# Side-chain swaps in a minibinder against a fungal RNase III domain protein

The starting design is a 69-residue minibinder that rests two helices and a loop against its target, an RNase III domain-containing protein from Polyporaceae.

Starting design: NNFTKEEQEDYKELLKVGRNLKKLYLKQNGGGEEQEKEALEYVMDFLRDFFPDVSEKVIQAVIEELKKE

Target: MATELPPAPPIPGEAMLEIFVHRSLRNTGNALNPDSAYGNGERLVALGSKVLEAVYAHVLFRKKPPMSAAALSIEQEKLPEHVARWVGEYQWMEKIRHSQDVDLYTPEETRYIMDAYVGAVFVAGGYLTLYNWIESMVQALPADPEPVLHDED

This is the structural model for those sequences.
């Protein structure tokens, strides 16, 4: 089944290393390049978790017709499932370099990689670049979730 | 040496990526002759996966430079 997500915005190679070379391959826990403006993956996550939440809320706020504050809160709670969907559609977990026996297919690792990538996009391209990307991903979400159907002919 | 401006910029960026990744691989796996060959393959595979818009010519030039180190 074809997926119509936009290409993720490009980020510098130093950020790609910190994001897609899993920390299980780094015995010391240090950044691969300690002088990098992008820092290590944990610094990218610290930034990205905040800006992802804010930008997603902003995208929702601007939807037409405007949602109530209660509806915005409810939609904000869906972000983790959207992140899991987006990471899966980009097939990022299949590309991560990691040590043997690490389980990458967890909600924690899925959110980590999205947060880190979002942080890198924000540092490299700023708010508008990030906003447009998040908005496009939200627009690509299905309008209604599919129910589990067991009585259908 | 017959790179466009864009290819020159890609080369410089990917060389930095490749150096850091090769260093990481050798730190994890040892620095013997066989590990050097494995590290270069590992770097090449990473560059192809994450920089698909960069020409193969540039990627190979990066790998050749890393062999000298």
């Amino acid at each position: 089944m074809a997926t119509e997500l936009p290409p993720a915005p490009p980020i510098p190679g130093e950020a790609m290393l910190e994001i897609f070379v899993h920390r299980s391959l780094r015995n010391t826990g240090n950044a691969l390049n300690p002088d990098s403006a992008y820092g290590n993956g944990e610094r990218l996550v610290a930034l990205g978790s905040k800006v992802l939440e804010a930008v997603y809320a902003h995208v929702l706020f601007r939807k037409k017709p405007p949602m109530s504050a209660a509806a915005l809160s409810i939609e904000q709670e869906k972000l983790p499932e959207h992140v899991a969907r987006w990471v899966g559609e980009y097939q990022w977990m299949e590309k991560i370099r990691h040590s043997q026996d690490v389980d990458l297919y967890t909600p924690e690792e899925t959110r980590y990689i999205m947060d880190a990538y979002v942080g890198a996009v924000f540092v490299a391209g700023g708010y508008l670049t990030l906003y447009n990307w998040i908005e496009s991903m939200v627009q690509a979400l299905p309008a209604d979730p599919e129910p589990v159907l067991h009585d259908e002919d | 040496n017959n790179f466009t401006k864009e290819e020159q910029e890609d080369y410089k960026e990917l060389l930095k990526v490749g150096r850091n990744l090769k260093k990481l691989y050798l730190k994890q796996n040892g620095g013997g002759e066989e590990q050097e060959k494995e590290a270069l393959e590992y770097v090449m595979d990473f560059l192809r996966d994450f920089f698909p818009d960069v020409s193969e010519k540039v990627i190979q030039a990066v790998i050749e430079e890393l062999k000298k180190e």

Binder helix 1 runs from the target's helical Gly13 and Leu17 to its loop around Leu25. Helix 2 covers the target's hydrophobic Met16, Leu17, Phe20 and Val21, while binder Asp49 forms a salt bridge with target Arg97.

None of these binders was made or assayed; structures and binding effects alike are computed. Each mutant is compared with the template, the best design so far.

## The hydrophobic patch and its borders

What comes of leucine in place of Phe50, which packs from helix 2 against target Met16, Phe20 and Lys95?

Prediction: Binding is predicted to strengthen greatly, and this mutant becomes the template. Leucine keeps the same partners, so the smaller side chain may simply fit better. Elsewhere, binder Asp49 adds packing against target Arg97, and binder Gln28 loses a hydrogen bond to target Asn27.

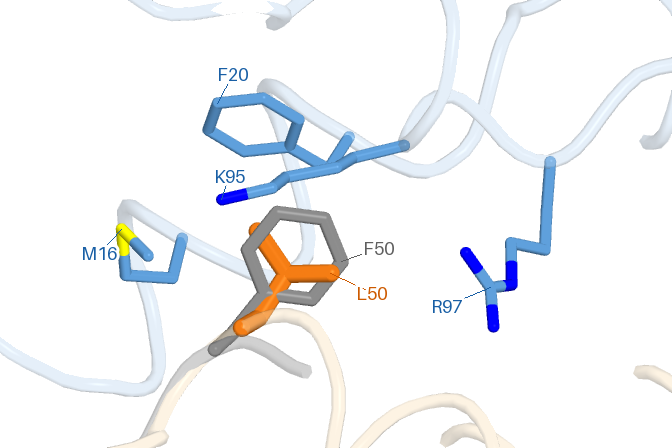
Leucine (orange) in place of Phe50 (gray), with target Met16, Phe20, Lys95 and Arg97 in blue. Only one of the repeated predictions is pictured each time, with dashes for its possible hydrogen bonds; a bond that most other predictions lack is treated as absent in the text.

What about serine in place of Asp45, a helix 2 residue whose backbone hydrogen-bonds to target Arg97?

Prediction: Predicted binding is essentially unchanged, and the template stays. Serine keeps the backbone bond and adds another hydrogen bond to that arginine, perhaps offsetting the lost negative charge.

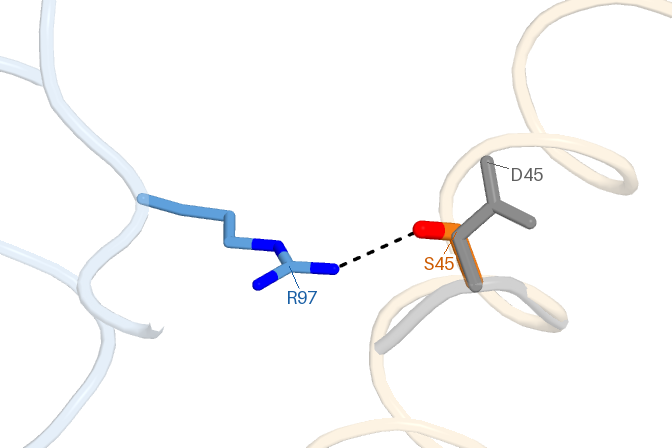
Serine in place of Asp45, beside target Arg97.

How does isoleucine fare in place of Leu21, which leans from helix 1 on target Leu17?

Prediction: The mutant is expected to bind about equally well and is not kept. The similarly hydrophobic isoleucine preserves that contact, though binder Phe46 and Asp49 stop packing against target Leu17 and Arg97, respectively.

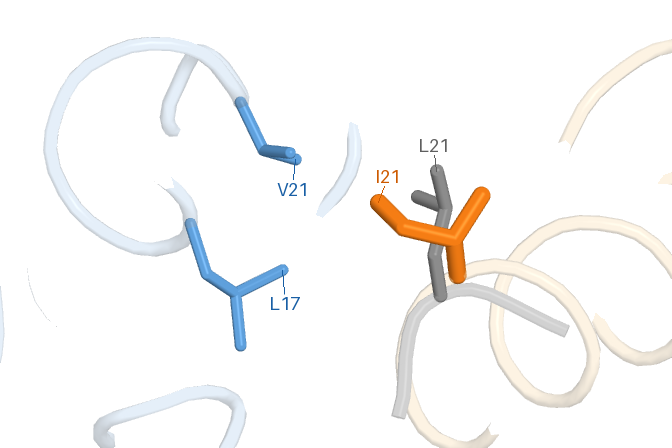
Isoleucine in place of Leu21, with target Leu17 and Val21.

On helix 1, Glu13 touches target Pro12 and Gly13 and hydrogen-bonds to the glycine's backbone. What does leucine in place of Glu13 do?

Prediction: It brings a large predicted loss, with no reliable bound arrangement. Leucine's side chain cannot hydrogen-bond, which probably removes an anchor.

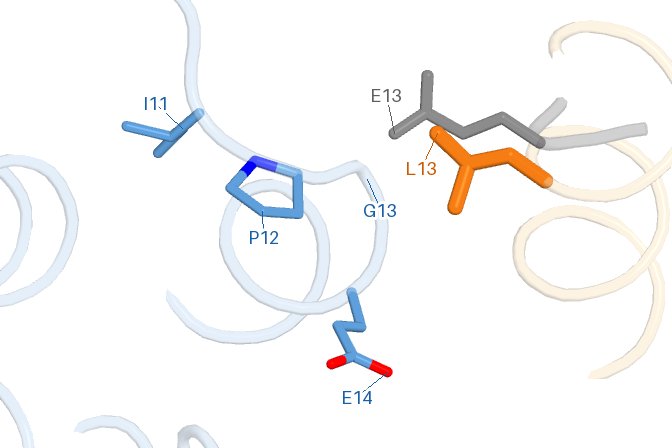
Leucine in place of Glu13, near target Pro12, Gly13 and Glu14.

What follows from methionine in place of Tyr42, which lies against target Arg97 from helix 2?

Prediction: Predicted binding is reduced. Methionine makes no lasting target contact, suggesting that a flat ring supports the arginine better than a flexible chain.

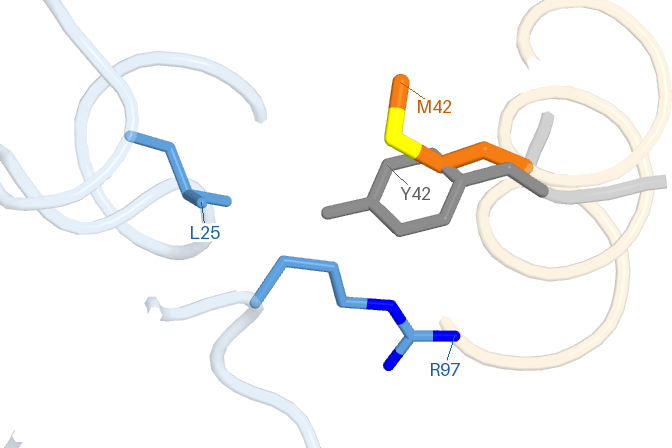
Methionine in place of Tyr42, with target Leu25 and Arg97.

## Helix 1 and the target's Leu25 loop

Binder Glu13 bonds to target Gly13, Leu21 meets target Leu17, Gln28 touches target Leu25 and bonds to its backbone, and loop residue Phe51 covers target Gly13 and Met16. What happens with tyrosine in place of Glu13, serine in place of Leu21, glycine in place of Gln28 and methionine in place of Phe51?

Prediction: This is expected to be a much weaker binder, and its placement is uncertain. Lost hydrogen bonds and packing may both contribute, but no single swap can be blamed.

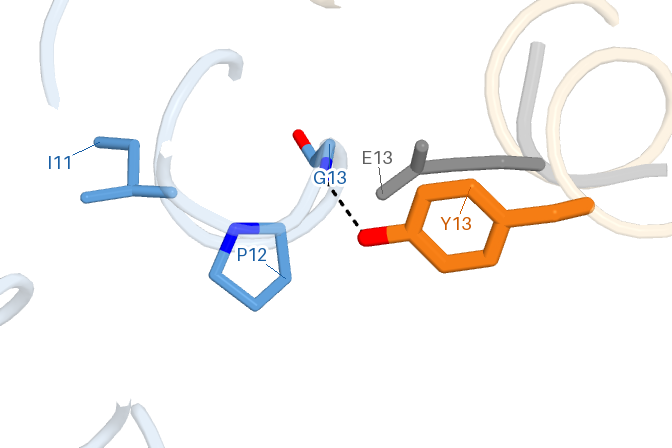
Tyrosine in place of Glu13, with target Ile11, Pro12 and Gly13.

What about glycine in place of Leu24, which in the template nestles against target Leu25 and Leu32?

Prediction: The swap is predicted to weaken binding sharply, leaving no dependable docking position. Glycine probably forfeits that packing and may also loosen helix 1.

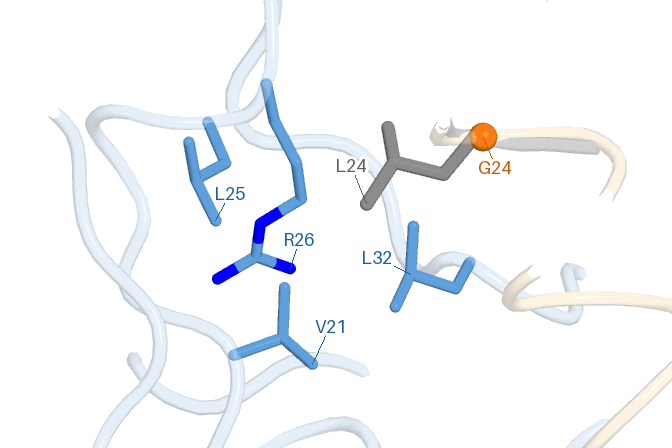
Glycine in place of Leu24, overlaid on the template's pose beside target Leu25 and Leu32.

How does histidine do in place of Glu13, the hydrogen-bond partner of target Gly13?

Prediction: Predicted binding is greatly reduced. Histidine holds no steady contact, and a new salt bridge from binder Lys16 to target Glu14 apparently cannot compensate.

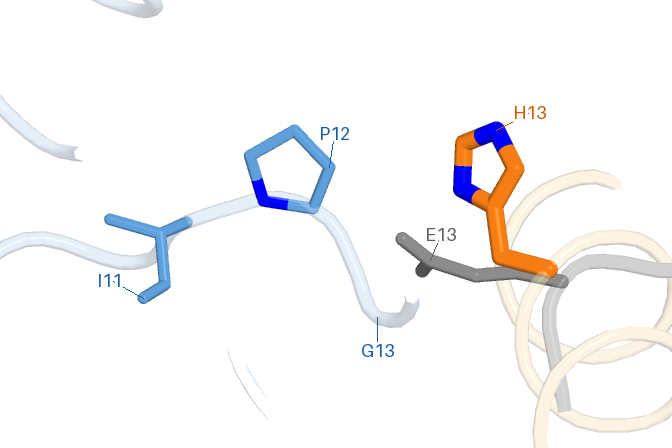
Histidine in place of Glu13, near target Ile11, Pro12 and Gly13.

On helix 1, Val17 touches target Gly13 and Leu17, and Leu24 target Leu25 and Leu32. On helix 2, Asp45 bonds to target Arg97, and Phe46 contacts target Leu17, Phe20, Val21 and Arg97. What results from asparagine in place of Val17, phenylalanine in place of Leu24, glutamine in place of Asp45 and alanine in place of Phe46?

Prediction: A large predicted loss follows, and the binder cannot be placed with confidence. Stripping hydrophobic surface from binder positions 17 and 46 is a plausible cause, though the swaps are not separated.

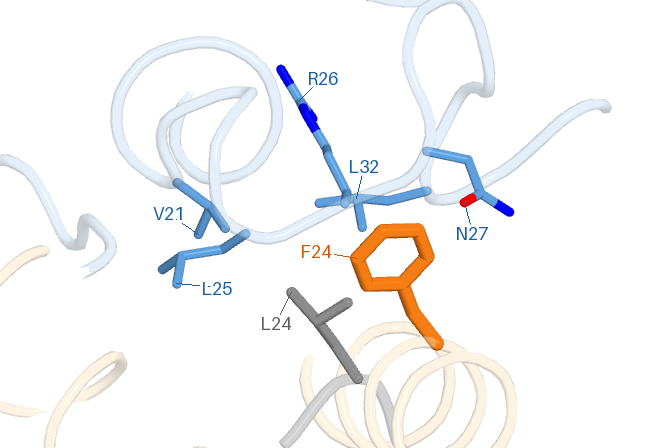
Phenylalanine in place of Leu24, with target Leu25, Arg26 and Leu32.

What does proline do in place of Asn20, a helix 1 neighbour of target Leu17?

Prediction: The mutant is predicted to bind more tightly and becomes the template. Proline touches target Leu17 and also reaches target Leu32, while binder Phe46 loses contact with target Leu17. Proline often disrupts helices, but its nonpolar ring may suit these leucines.

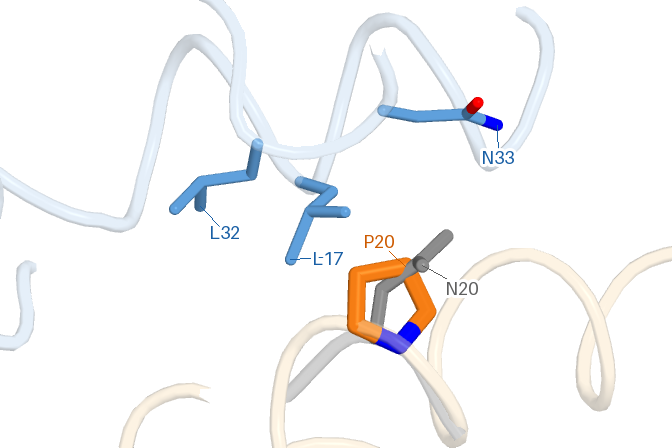
Proline in place of Asn20, with target Leu17, Leu32 and Asn33.

Binder Leu24 meets target Leu25 and Leu32, Lys27 grazes target Asn27, Gln28 bonds to the backbone of target Leu25, and Glu36 on helix 2 has no steady partner. What comes of arginine in place of Leu24, glutamine in place of Lys27, leucine in place of Gln28 and arginine in place of Glu36?

Prediction: Predicted binding is improved, and all four swaps enter the template. Binder Arg24 hydrogen-bonds to target Asn27 and the backbone of target Leu25, and lies against target Arg26 and Leu32. Binder Leu28 rests on target Leu25, while Gln27 and Arg36 find no lasting partners. Binder Pro20 now touches target Asn33, and Phe46 regains target Leu17. Arginine's long stem and polar tip may suit this loop, but the credit belongs to the group.

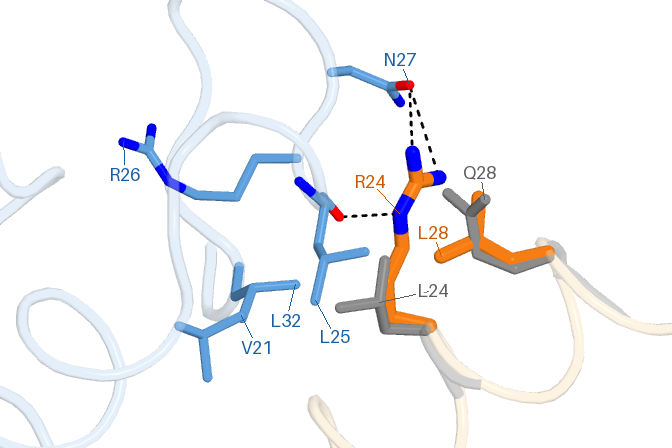
Arginine in place of Leu24 and leucine in place of Gln28, with target Leu25, Arg26, Asn27 and Leu32.

## The contact faces of both helices

Binder Arg24 and Leu28 hold the target's Leu25 loop, Tyr42 meets target Arg97, and Phe46 covers the hydrophobic patch. What happens with histidine in place of Arg24, proline in place of Leu28, tryptophan in place of Tyr42 and tyrosine in place of Phe46?

Prediction: The mutant is predicted to bind far more weakly, with no well-defined complex. Lost loop bonds, a distorted helix or crowded rings could each contribute.

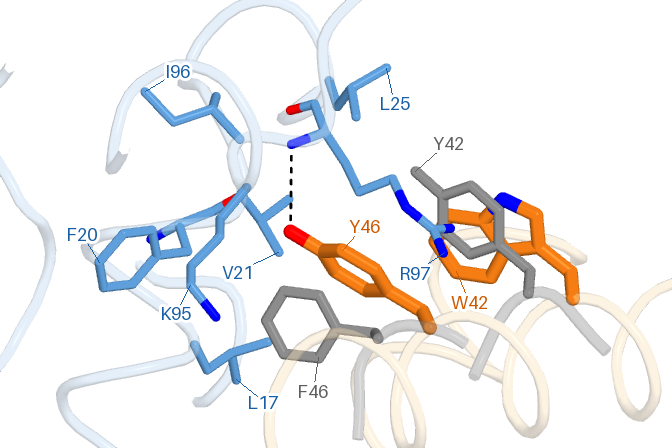
Tyrosine in place of Phe46 and tryptophan in place of Tyr42, with target Phe20, Val21 and Arg97.

What about threonine in place of Glu13, which still bonds to the backbone of target Gly13?

Prediction: This is expected to be a weaker binder. Threonine only brushes the glycine; although polar, it is probably too short to make the bond.

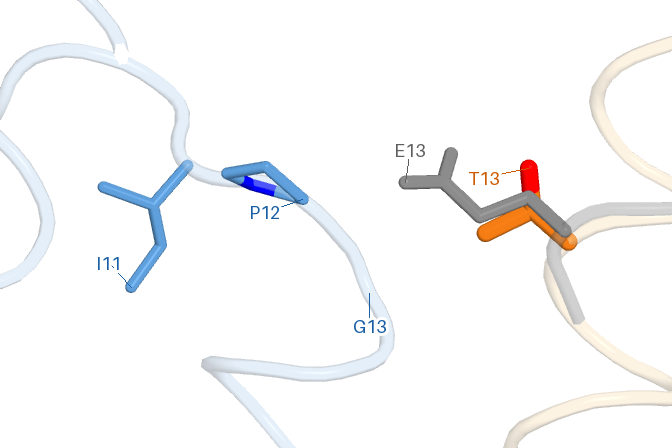
Threonine in place of Glu13, beside target Ile11, Pro12 and Gly13.

And valine in place of Glu13, at that same backbone contact?

Prediction: The predicted loss is large, and no trustworthy placement emerges. Valine resembles threonine in shape but lacks its hydroxyl, again suggesting that this site needs a hydrogen-bond acceptor with enough reach.

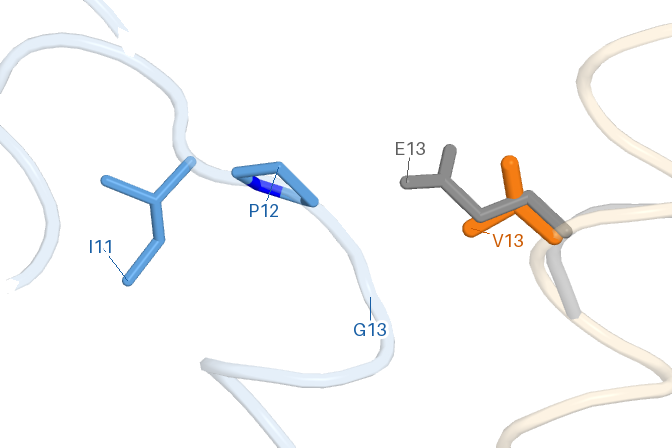
Valine in place of Glu13, overlaid on the template's pose near target Pro12 and Gly13.

How does histidine fare in place of Pro20, which sits against target Leu17 and Asn33?

Prediction: The swap is predicted to weaken binding greatly. Histidine keeps both contacts and adds a hydrogen bond to the backbone of target Leu32, so the contacts do not explain the result.

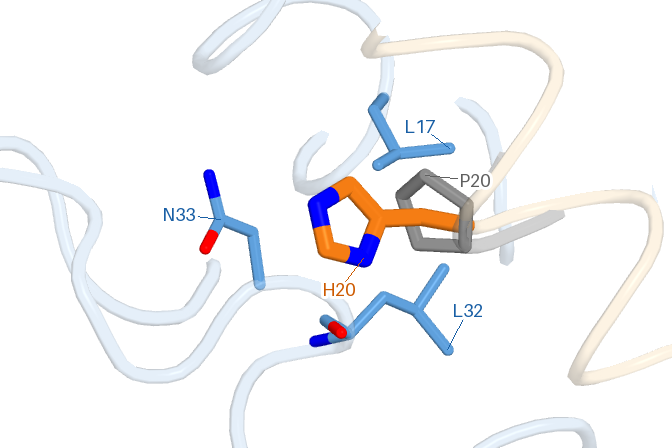
Histidine in place of Pro20, with target Leu17, Leu32 and Asn33.

What follows from leucine in place of Val17, which fits against target Gly13 and Leu17?

Prediction: Predicted binding falls steeply, and the binder has no assured position. The helices probably approach too closely at the target's glycine to admit a longer side chain.

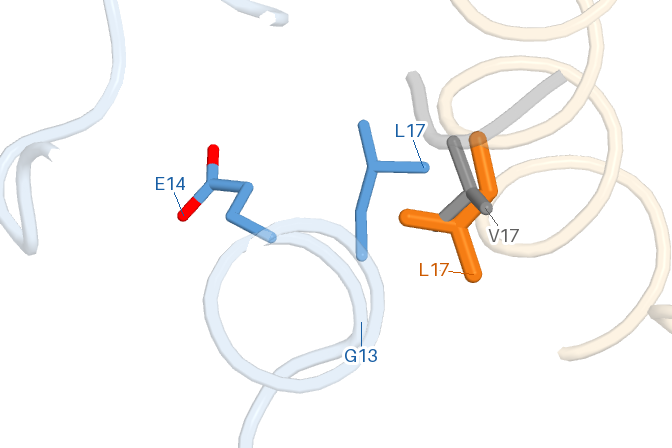
Leucine in place of Val17, near target Gly13, Glu14 and Leu17.

What does tyrosine do in place of Phe46, amid target Leu17, Phe20, Val21 and Arg97?

Prediction: The mutant is expected to be a far weaker binder and cannot be docked reliably. The added hydroxyl may crowd the patch or be buried without a partner.

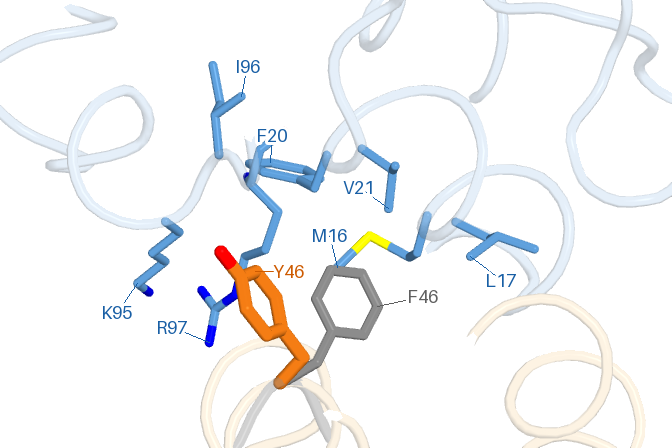
Tyrosine in place of Phe46, overlaid on the template's pose with target Leu17, Phe20, Val21 and Arg97.

## The whole interface

The best design carries Pro20, Arg24, Gln27, Leu28, Arg36 and Leu50. It is predicted to bind far more tightly than the start, through a confidently modelled interface.

Final design: NNFTKEEQEDYKELLKVGRPLKKRYLQLNGGGEEQRKEALEYVMDFLRDLFPDVSEKVIQAVIEELKKE

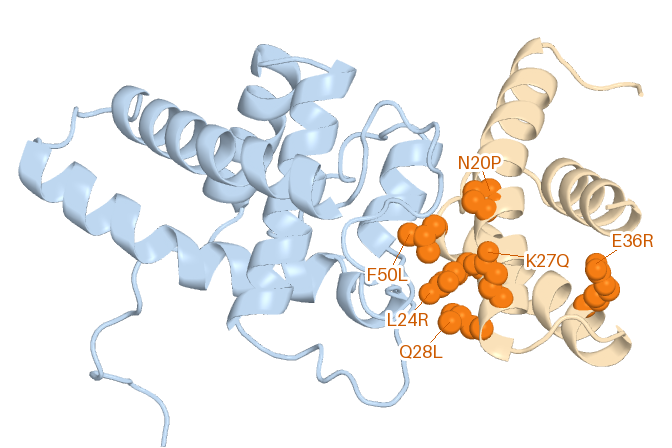
The final complex, with the target pale blue, the binder pale orange and the changed side chains as orange spheres.

Along helix 1, the predictions favor glutamate at 13 to bond with the backbone of target Gly13, then compact valine at 17, proline at 20 and leucine or isoleucine at 21 around target Leu17. Arginine at 24 and leucine at 28 appear to suit the Leu25 loop, though they are favored only as part of a group.

Along helix 2, they favor phenylalanine at 46 and leucine at 50 on the hydrophobic patch, with Tyr42 and Asp49 engaging target Arg97. Position 45 accepts aspartate or serine.

They argue against replacing binder Glu13, lengthening Val17, putting histidine at 20 or glycine at 24, trading the Tyr42 ring for methionine, or adding a hydroxyl to Phe46.